# Antibody substitutions at a TopBP1 BRCT surface

How can an antibody cover exposed hydrophobic side chains while accommodating the acids and bases around them? That is the problem posed by this largely helical site on a BRCT domain of Xenopus laevis DNA topoisomerase 2-binding protein 1-A. All structures and binding outcomes here come from computation, not experiment.

Target sequence: IAEGAFSGWKVILNVDQTKEPGFKRLLQSGGAKVFAGHSSPLFKEASHLFADFSKLKPDEPRVNVAEAAAQGVNCLKPEYIADYLMKELPPPMNNYCL

Starting antibody Fv: VH: QVQLVQSGAEVKKPGASVKVSCKGSGYDFEFNVYHWVRQAPGQRLEWIGEILDIIDVPYYNQKFKGRVTLTVDISASTAYMELSSLRSEDTAVYYCARQPARRGLIRRLDVWGQGTLVTVSS VL: DVVMTQSPLSLPVTPGEPASISCRSSQSVLYPDGNNLLNWYLQKPGQSPQLLIYGASNRFSGVPDRFSGSGSGTDFTLKISRVEAEDVGVYYCMQQFQRPLTFGQGTKVEIK

Modelled complex:
């Protein structure tokens, strides 16, 4: 379905825990590497970070977006994944920045 | 057989909410975008929104922002549209439709539900 | 929003004769990959819409070859080479180039 669509992506996720398996399944089916967790040592290896803090409980850990971005990680809203999947050309990342 | 089956007709009073279901069968329900479209009497088809089911990512027509909620229950192979604060002008047939979520595939709504009449009478 | 305008809005036809429906968009729906994100649907009496043509010119599976689509950018045409009784209904063009997705007014094709 998404074969090769996310090839080369190395992804950090910080989304609602009940939705995370769907994100992982989609990204992996398209060839992405999806990290287990969102700790700061991953920022030097990751290409993308997708987070939606509005869906997290107050006590759930939140990834440091500013630190990840400072290390060159593309820190984006989850909507980017959907638009990227369905468009021939990558959408402008500027519209999806965290 | 690939199909989308919607819940039955509803009669509502102004100010109420309605939730319409759309159950898919005959295909892998995940990895699809589910669209909602309505048709008021004498009017053209009007797009309400869409939702990418596997990651639960909705997009809404701004005309309906704040009143519509799209959700998906993959385990039940069902998409839902909830419209709140109903008005008489919301009287319409509401359709769900499927779009395959595949990169490089020209976007299209290839399977449609049978439609659900929602009547809002004051 | 991209405004879609169809003509004619009513099209009575004699069976066996050709029919032609025009659809114009208020801006180009040509995506940079060369695809026009313009689809055609038929809503037969008492039925939900069904896909006929996608990407301006591609017939969907099971659609008879008497249906053909053409055009690019802002001007599109659906043709029925020989209208049959089962072809009656309302035809809609729809753009999927940008949100919100928008439809034309519909063209009612009926047997006279």
């Amino acid at each position: 379905i998404a074969e090769g669509a996310f090839s080369g992506w190395k992804v950090i996720l910080n989304v609602d825990q009940t939705k995370e398996p769907g994100f992982k399944r989609l990204l992996q089916s398209g060839g992405a590497k999806v990290f287990a967790g969102h700790s700061s040592p991953l920022f030097k290896e990751a290409s993308h970070l997708f987070a939606d803090f509005s869906k997290l409980k107050p006590d759930e850990p939140r990834v440091n977006v500013a630190e990840a971005a400072a290390q060159g990680v593309n820190c984006l809203k989850p909507e980017y994944i959907a638009d990227y999947l369905m468009k021939e050309l990558p959408p402008p990342m500027n519209n999806y920045c965290l | 057989q690939v199909q989308l089956v919607q819940s039955g007709a509803e009669v509502k009073k102004p100010g109420a909410s309605v939730k319409v279901s759309c159950k898919g069968s005959g295909y892998d329900f995940e990895f699809n975008v589910y669209h909602w479209v309505r048709q008021a009497p004498g009017q053209r088809l009007e797009w309400i929104g869409e939702i990418l089911d596997i990651i639960d990512v909705p997009y809404y027509n701004q005309k309906f922002k704040g009143r519509v909620t799209l959700t998906v229950d993959i385990s039940a192979s069902t998409a839902y549209m909830e419209l709140s604060s109903l008005r008489s002008e919301d009287t319409a047939v509401y359709y769900c439709a499927r779009q395959p979520a595949r990169r490089g595939l020209i976007r299209r709504l290839d399977v449609w539900g049978q439609g659900t009449l929602v009547t809002v009478s004051s | 929003d991209v405004v879609m305008t169809q003509s004619p809005l009513s099209l009575p036809v004699t069976p066996g004769e050709p029919a032609s429906i025009s659809c114009r968009s208020s801006q180009s729906v040509l995506y940079p990959d060369g695809n026009n994100l313009l689809n055609w649907y038929l809503q037969k009496p008492g039925q939900s819409p069904q896909l006929l043509i996608y990407g301006a010119s591609n017939r969907f599976s099971g659609v008879p070859d008497r249906f053909s689509g053409s055009g690019s950018g802002t001007d599109f045409t659906l043709k029925i080479s020989r209208v049959e009784a089962e072809d009656v209904g309302v035809y809609y063009c729809m753009q999927q180039f940008q949100r919100p997705l928008t439809f034309g007014q519909g063209t009612k094709v009926e047997i006279k």

HC and LC mark the binder's heavy and light chains, and residues without a chain label belong to the target. Numbering is sequential along each chain, not by an antibody scheme. Each mutant is made from and compared with the template, the best design so far.

## LC Y31->E

LC Y31, in CDR-L1, rests against target K87 and E88. What does glutamate here do to the interaction?

Prediction: It tightens the interaction, and the substitution enters the template. The glutamate only grazes K87, so packing does not explain the gain. Attraction to the lysine's positive charge may contribute.

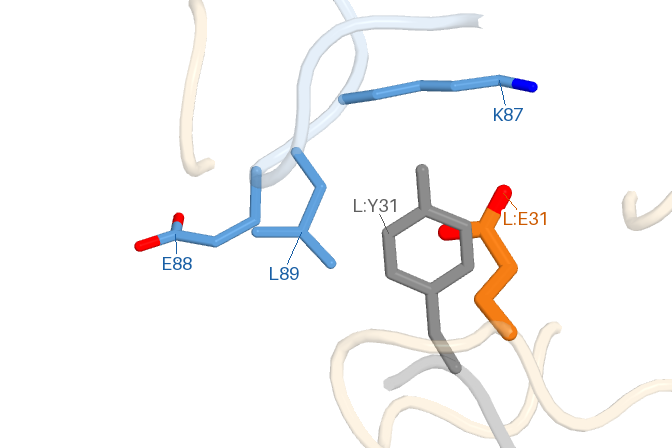
LC Y31->E near K87, E88 and L89, with the old side chain gray, the new one orange and target residues blue. These views use one predicted model apiece and draw its polar contacts as dashes; the text goes by what most predictions agree on, which may be fewer bonds.

## HC L52->V

HC L52, in CDR-H2, sits against target A82. Does valine make this a weaker binder?

Prediction: Yes, a far weaker one, so leucine stays. The mutant cannot be placed reliably on the target. Valine is shorter and branches closer to the backbone, and may fail to fill the space over the small alanine.

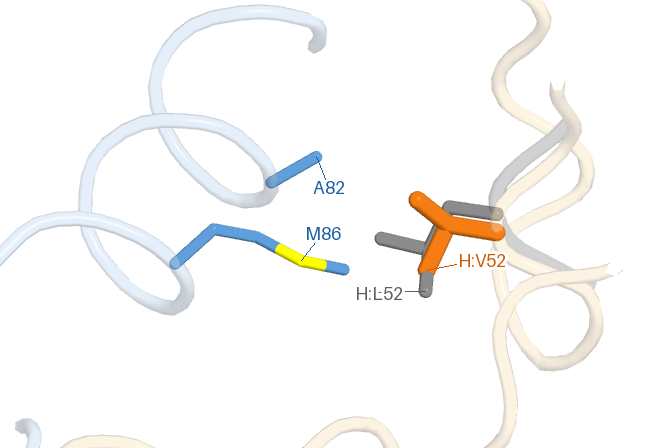
HC L52->V with target A82 and M86.

## HC D56->E

HC D56, in CDR-H2, lies against target K19 and forms a salt bridge with it. Does the glutamate mutant bind less or more avidly than the template?

Prediction: More avidly, and it becomes the template. Glutamate still touches K19, but the salt bridge is gone, as is the packing of HC F31 against I1. The longer acid may sit more comfortably, though these contacts do not explain the improvement.

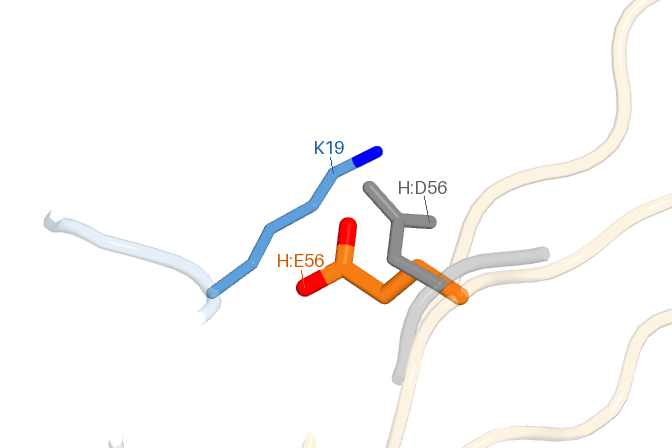
HC D56->E beside target K19.

## HC A101->I

HC A101, in CDR-H3, lightly brushes target I1 and L85. If isoleucine goes in, does binding go down?

Prediction: Yes, it drops sharply, and alanine stays. Isoleucine presses on L85, HC F31 regains I1, and HC E56 gains a backbone hydrogen bond with K19. However, HC V33 loses M86, HC I55 loses I81 and HC V57 loses P78, suggesting that the added bulk shifts the binder off its hydrophobic contacts.

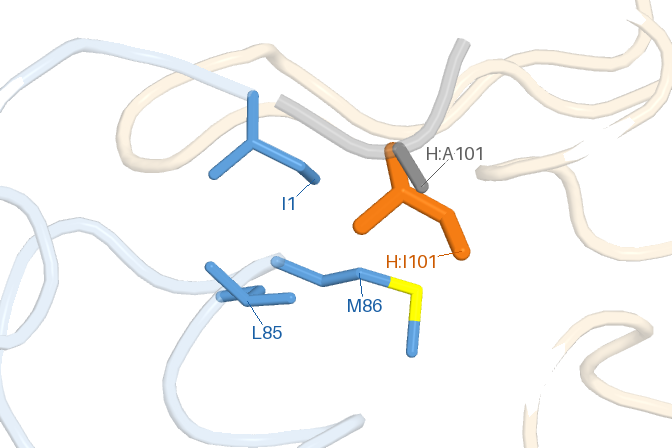
HC A101->I with target I1, L85 and M86.

## HC R107->Y

HC R107, in CDR-H3, holds its positive charge close to that of target K87. What does tyrosine do to the interaction?

Prediction: It loosens it greatly, so the template keeps arginine. Tyrosine lies against M86 and hydrogen-bonds to its backbone, while contact with L89 passes from LC D33 to LC P32. The contacts offer no clear reason for the loss, and show that removing an apparent repulsion need not help.

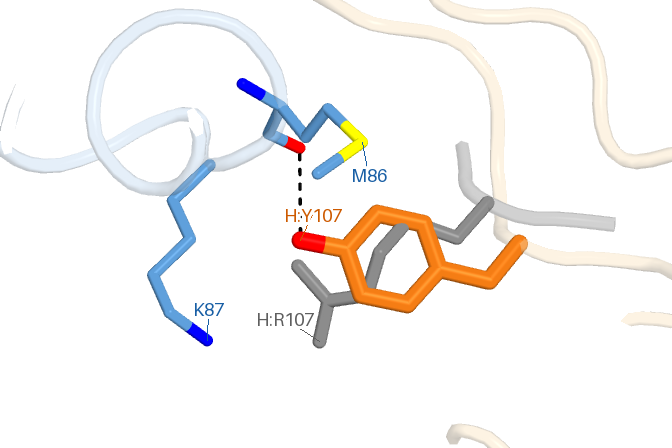
HC R107->Y near target M86 and K87.

## HC E30->W

HC E30, in CDR-H1, lies along target R25 and forms a salt bridge with it. Is the tryptophan mutant a weaker binder?

Prediction: Yes, much weaker, and glutamate is retained. Tryptophan still covers R25, which HC I54 now also touches, but the salt bridge disappears. Packing apparently cannot replace a negative partner for this arginine.

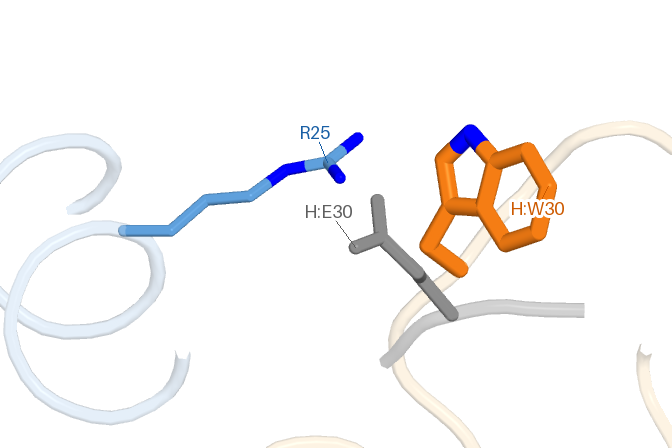
HC E30->W beside target R25.

## LC R99->K

LC R99, in CDR-L3, forms a salt bridge with target D83. Does the lysine mutant bind less or more avidly?

Prediction: Less avidly, so arginine stays. Lysine scarcely reaches D83, and HC Y59 loses its packing against A82. Since the charge is unchanged, arginine's reach and broad guanidinium group probably matter.

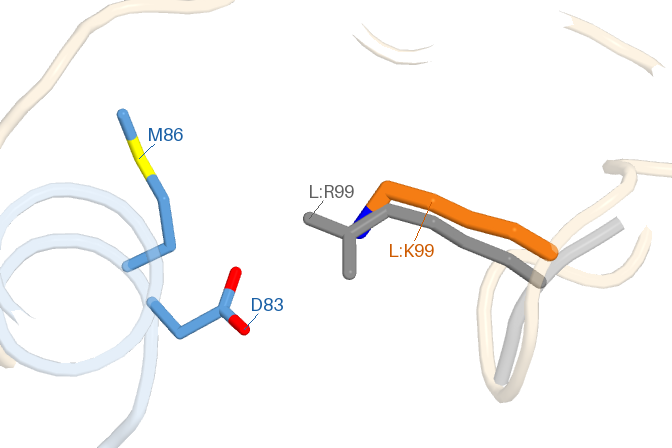
LC R99->K with target D83 and M86.

## LC L30->V and LC P32->S

In CDR-L1, LC L30 has no persistent target contact, and LC P32 only skims L89. With valine and serine in their respective places, does binding go down?

Prediction: No, it holds about steady, and the template is unchanged. Valine makes no lasting contact, and serine likewise skims L89. HC R103 gains a hydrogen bond to Y84, while LC D33 loses its packing against L89. The pair is probably tolerated because both positions are peripheral.

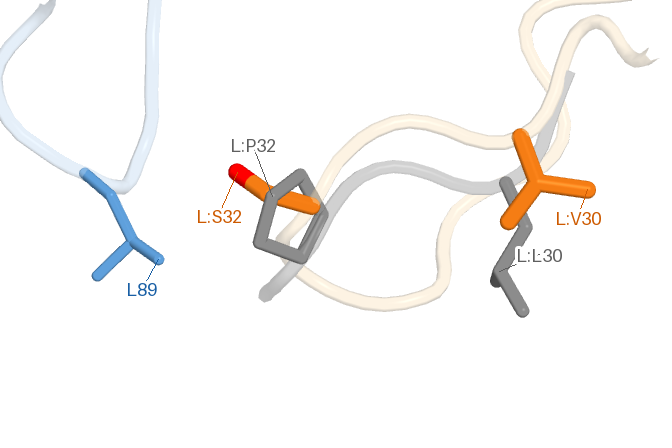
LC L30->V and LC P32->S with target L89.

## HC L52->M and HC V57->N

In CDR-H2, HC L52 meets target A82, while HC V57 covers P78, E79 and A82. What do methionine at HC 52 and asparagine at HC 57 do to the interaction?

Prediction: They loosen it greatly, and neither is kept. Methionine reaches L26 and M86, but asparagine only brushes E79. HC I55 loses L26 and I81, and HC Y59 loses its hydrogen bond to the E79 backbone. The loop's fit seems disturbed, though neither substitution can be blamed alone.

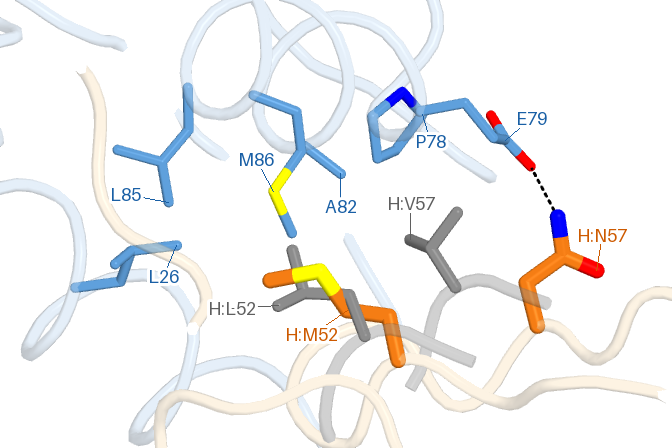
HC L52->M and HC V57->N among target L26, P78, E79, A82, L85 and M86.

## LC E31->Y

In the current template, LC E31 forms a salt bridge with target K87. Does returning to tyrosine make a weaker binder?

Prediction: Yes, far weaker, so glutamate remains. Tyrosine leans on K87 but cannot pair with its charge. This suggests that an acid is worth more here than aromatic surface.

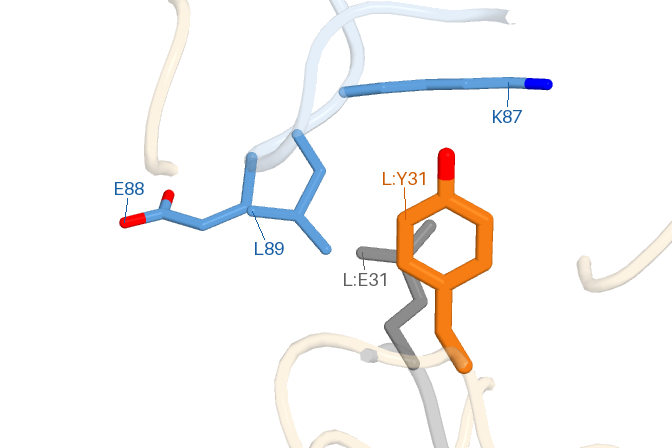
LC E31->Y near target K87, E88 and L89.

## HC I55->R and HC Q99->Y

HC I55, in CDR-H2, nestles among target F23, L26 and I81, while HC Q99, in CDR-H3, just reaches M86. With arginine and tyrosine respectively, does the mutant bind less or more avidly?

Prediction: Far less avidly, and the template stands. No dependable bound arrangement emerges. Placing a charge among hydrophobic residues is a plausible cause, but this mutant cannot separate the two substitutions.

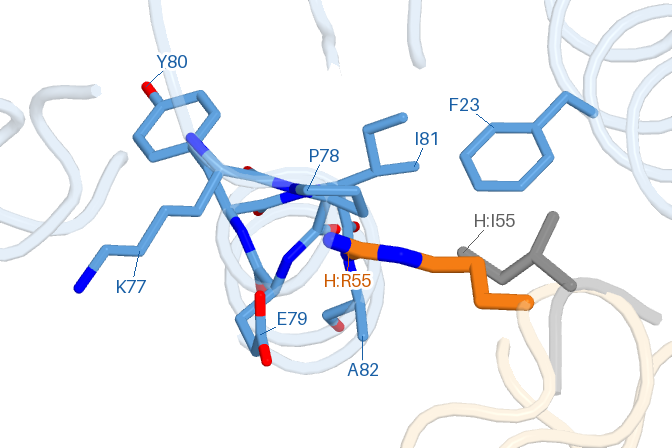
HC I55->R, with the mutant laid onto the earlier design's pose, near target F23 and K77 through A82.

## LC E31->D

LC E31 pairs with the charge of target K87. If the shorter aspartate replaces it, does binding go down?

Prediction: Yes, it drops, and glutamate is kept. Aspartate has no stable target contact, although HC R103 gains a hydrogen bond to Y84 and LC D33 gains one to the E88 backbone. The position appears to need length as well as negative charge.

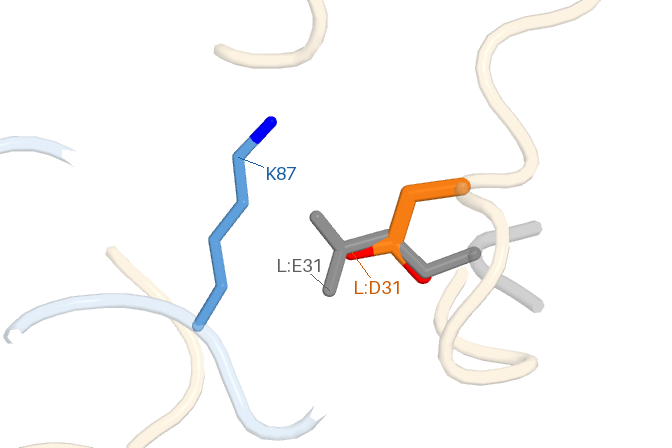
LC E31->D with target K87.

## HC R103->Y

HC R103, in CDR-H3, hydrogen-bonds to the backbone of target Y84, K87 and E88. It also lies against Y84 and L85, and its own backbone hydrogen-bonds to that of L85. What does tyrosine do to the interaction?

Prediction: It loosens it severely, so arginine stays. Tyrosine loses that whole network and merely grazes I1. Elsewhere, HC F31 gains I1, HC V57 loses P78, and LC P32 replaces LC D33 against L89. Arginine probably suits the exposed carbonyls at this helix end in a way that a lone hydroxyl cannot.

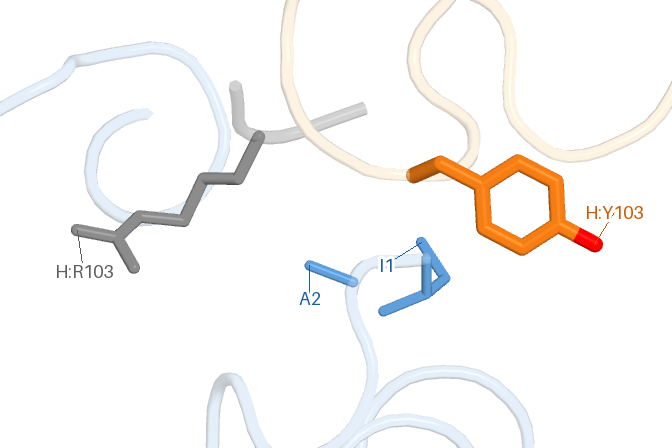
HC R103->Y, with the old binder laid onto the new pose, near target I1 and A2.

## HC I55->R

HC I55 contacts target F23, L26 and I81. Does arginine, as the only substitution, make a weaker binder?

Prediction: Yes, a far weaker one, and isoleucine remains. The mutant's position on the target is again uncertain. Arginine alone is thus enough for a large predicted loss, probably because its charge is costly to bury in this nonpolar patch. The separate effect of HC Q99->Y remains unknown.

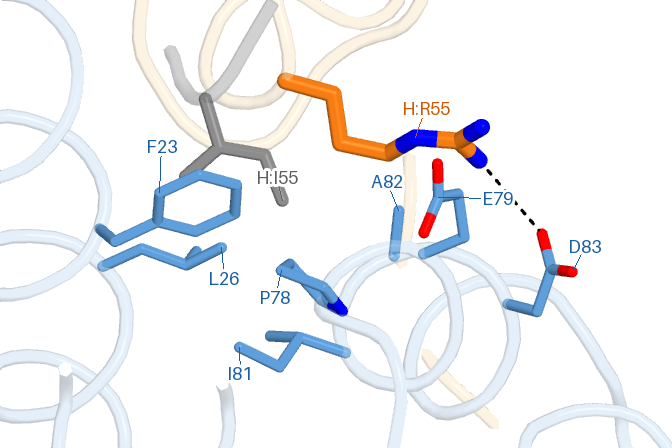
HC I55->R with target F23, L26, P78, E79, I81, A82 and D83.

## HC P58->I and LC L37->I

Neither HC P58, in CDR-H2, nor LC L37, in CDR-L1, touches the target consistently. With isoleucine at both positions, does the mutant bind less or more avidly?

Prediction: More avidly, and both substitutions join the template. Neither isoleucine makes a lasting target contact, and HC Y59 loses its packing against A82, so the contacts leave the gain unexplained. Either substitution, or both, may act through loop shape.

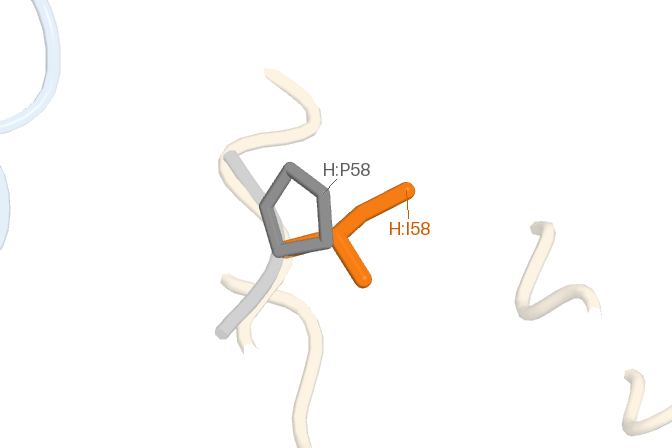
HC P58->I, with no target residue close enough to be drawn.

## HC F31->W and HC G104->K

HC F31, in CDR-H1, rests on target I1 and L26, while HC G104, in CDR-H3, has a glancing contact with E88. With tryptophan and lysine respectively, does binding go down?

Prediction: Yes, it drops, and neither is carried forward. Tryptophan keeps the same partners, while lysine only brushes A2, Y84, L85, K87 and E88. The negative charges of LC D33 and target E88 also come close. The pair seems to add bulk without firm new contacts, though each substitution's share is unknown.

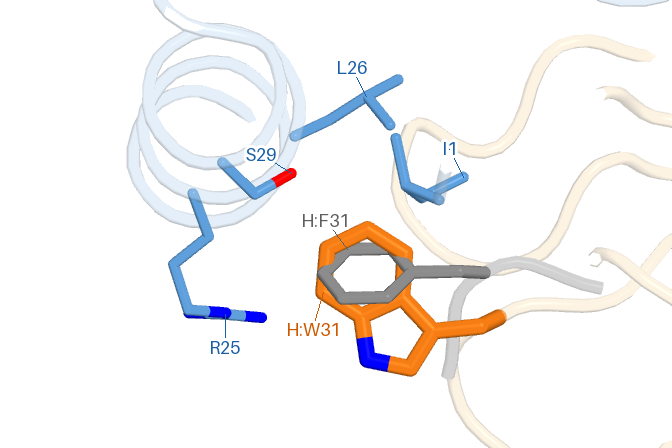
HC F31->W near target I1, R25, L26 and S29.

## HC D53->A

HC D53 lies between contact residues in CDR-H2 but has no regular target partner itself. What does alanine do to the interaction?

Prediction: It tightens the interaction, and this mutant becomes the template. Alanine has no regular partner either, but neighbouring HC I54 now lies against R25. Removing the acid may help the loop settle or make it cheaper to withdraw from water.

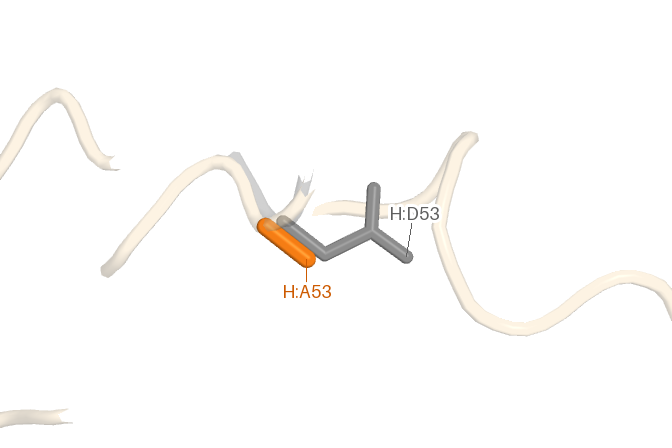
HC D53->A, with no target residue near enough to show.

## HC V57->I

HC V57 covers target P78, E79 and A82. Does the larger isoleucine make a weaker binder?

Prediction: Not weaker, just about equivalent, so valine stays. Isoleucine covers the same residues. HC R103 gains contact with A5, while HC Y59 loses its hydrogen bond to the E79 backbone. There seems to be room for the extra carbon, but little benefit from it.

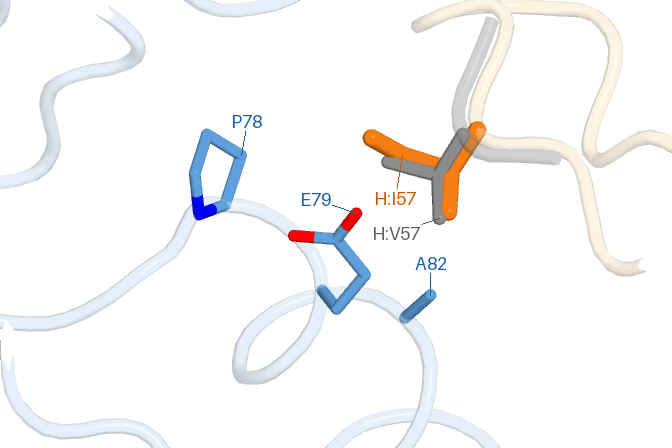
HC V57->I against target P78, E79 and A82.

## The resulting design

The best design overall carries HC D53->A, HC D56->E, HC P58->I, LC Y31->E and LC L37->I. It is predicted to bind far better than the start, and its interface is modelled with confidence.

Final sequence: VH: QVQLVQSGAEVKKPGASVKVSCKGSGYDFEFNVYHWVRQAPGQRLEWIGEILAIIEVIYYNQKFKGRVTLTVDISASTAYMELSSLRSEDTAVYYCARQPARRGLIRRLDVWGQGTLVTVSS VL: DVVMTQSPLSLPVTPGEPASISCRSSQSVLEPDGNNILNWYLQKPGQSPQLLIYGASNRFSGVPDRFSGSGSGTDFTLKISRVEAEDVGVYYCMQQFQRPLTFGQGTKVEIK

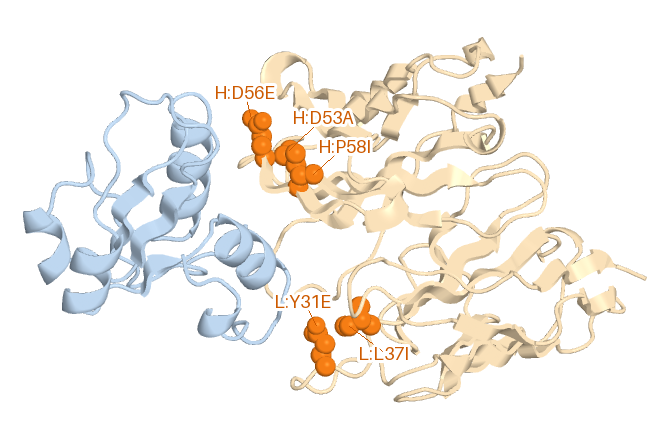
The whole final complex, with the target pale blue, the binder pale orange and side chains that differ from the start as orange spheres.

## What this target wants from a binder

The predictions favor a closely fitted hydrophobic centre. In CDR-H2, that means leucine at HC 52 over A82, isoleucine at HC 55 among F23, L26 and I81, and valine or isoleucine at HC 57. HC F31, HC V33 and HC I54 extend the packing, while HC Y59 hydrogen-bonds to D83 and the E79 backbone.

Around this centre, they favor long charged side chains: arginine at HC 103 for the backbone of Y84, K87 and E88, arginine at LC 99 for D83, and glutamate at HC 30 for R25. Glutamate is also preferred at HC 56 near K19 and at LC 31 near K87, although neither shows a salt bridge in the final model. HC R107 fares better than tyrosine despite the nearby lysine. Positions without direct contact matter too, as HC A53 and the pairing of HC I58 with LC I37 suggest.

The predictions argue against putting arginine into the hydrophobic patch, shortening HC L52, crowding HC 101, and exchanging the charged residues tested around the rim for aromatic rings or shorter side chains of the same charge.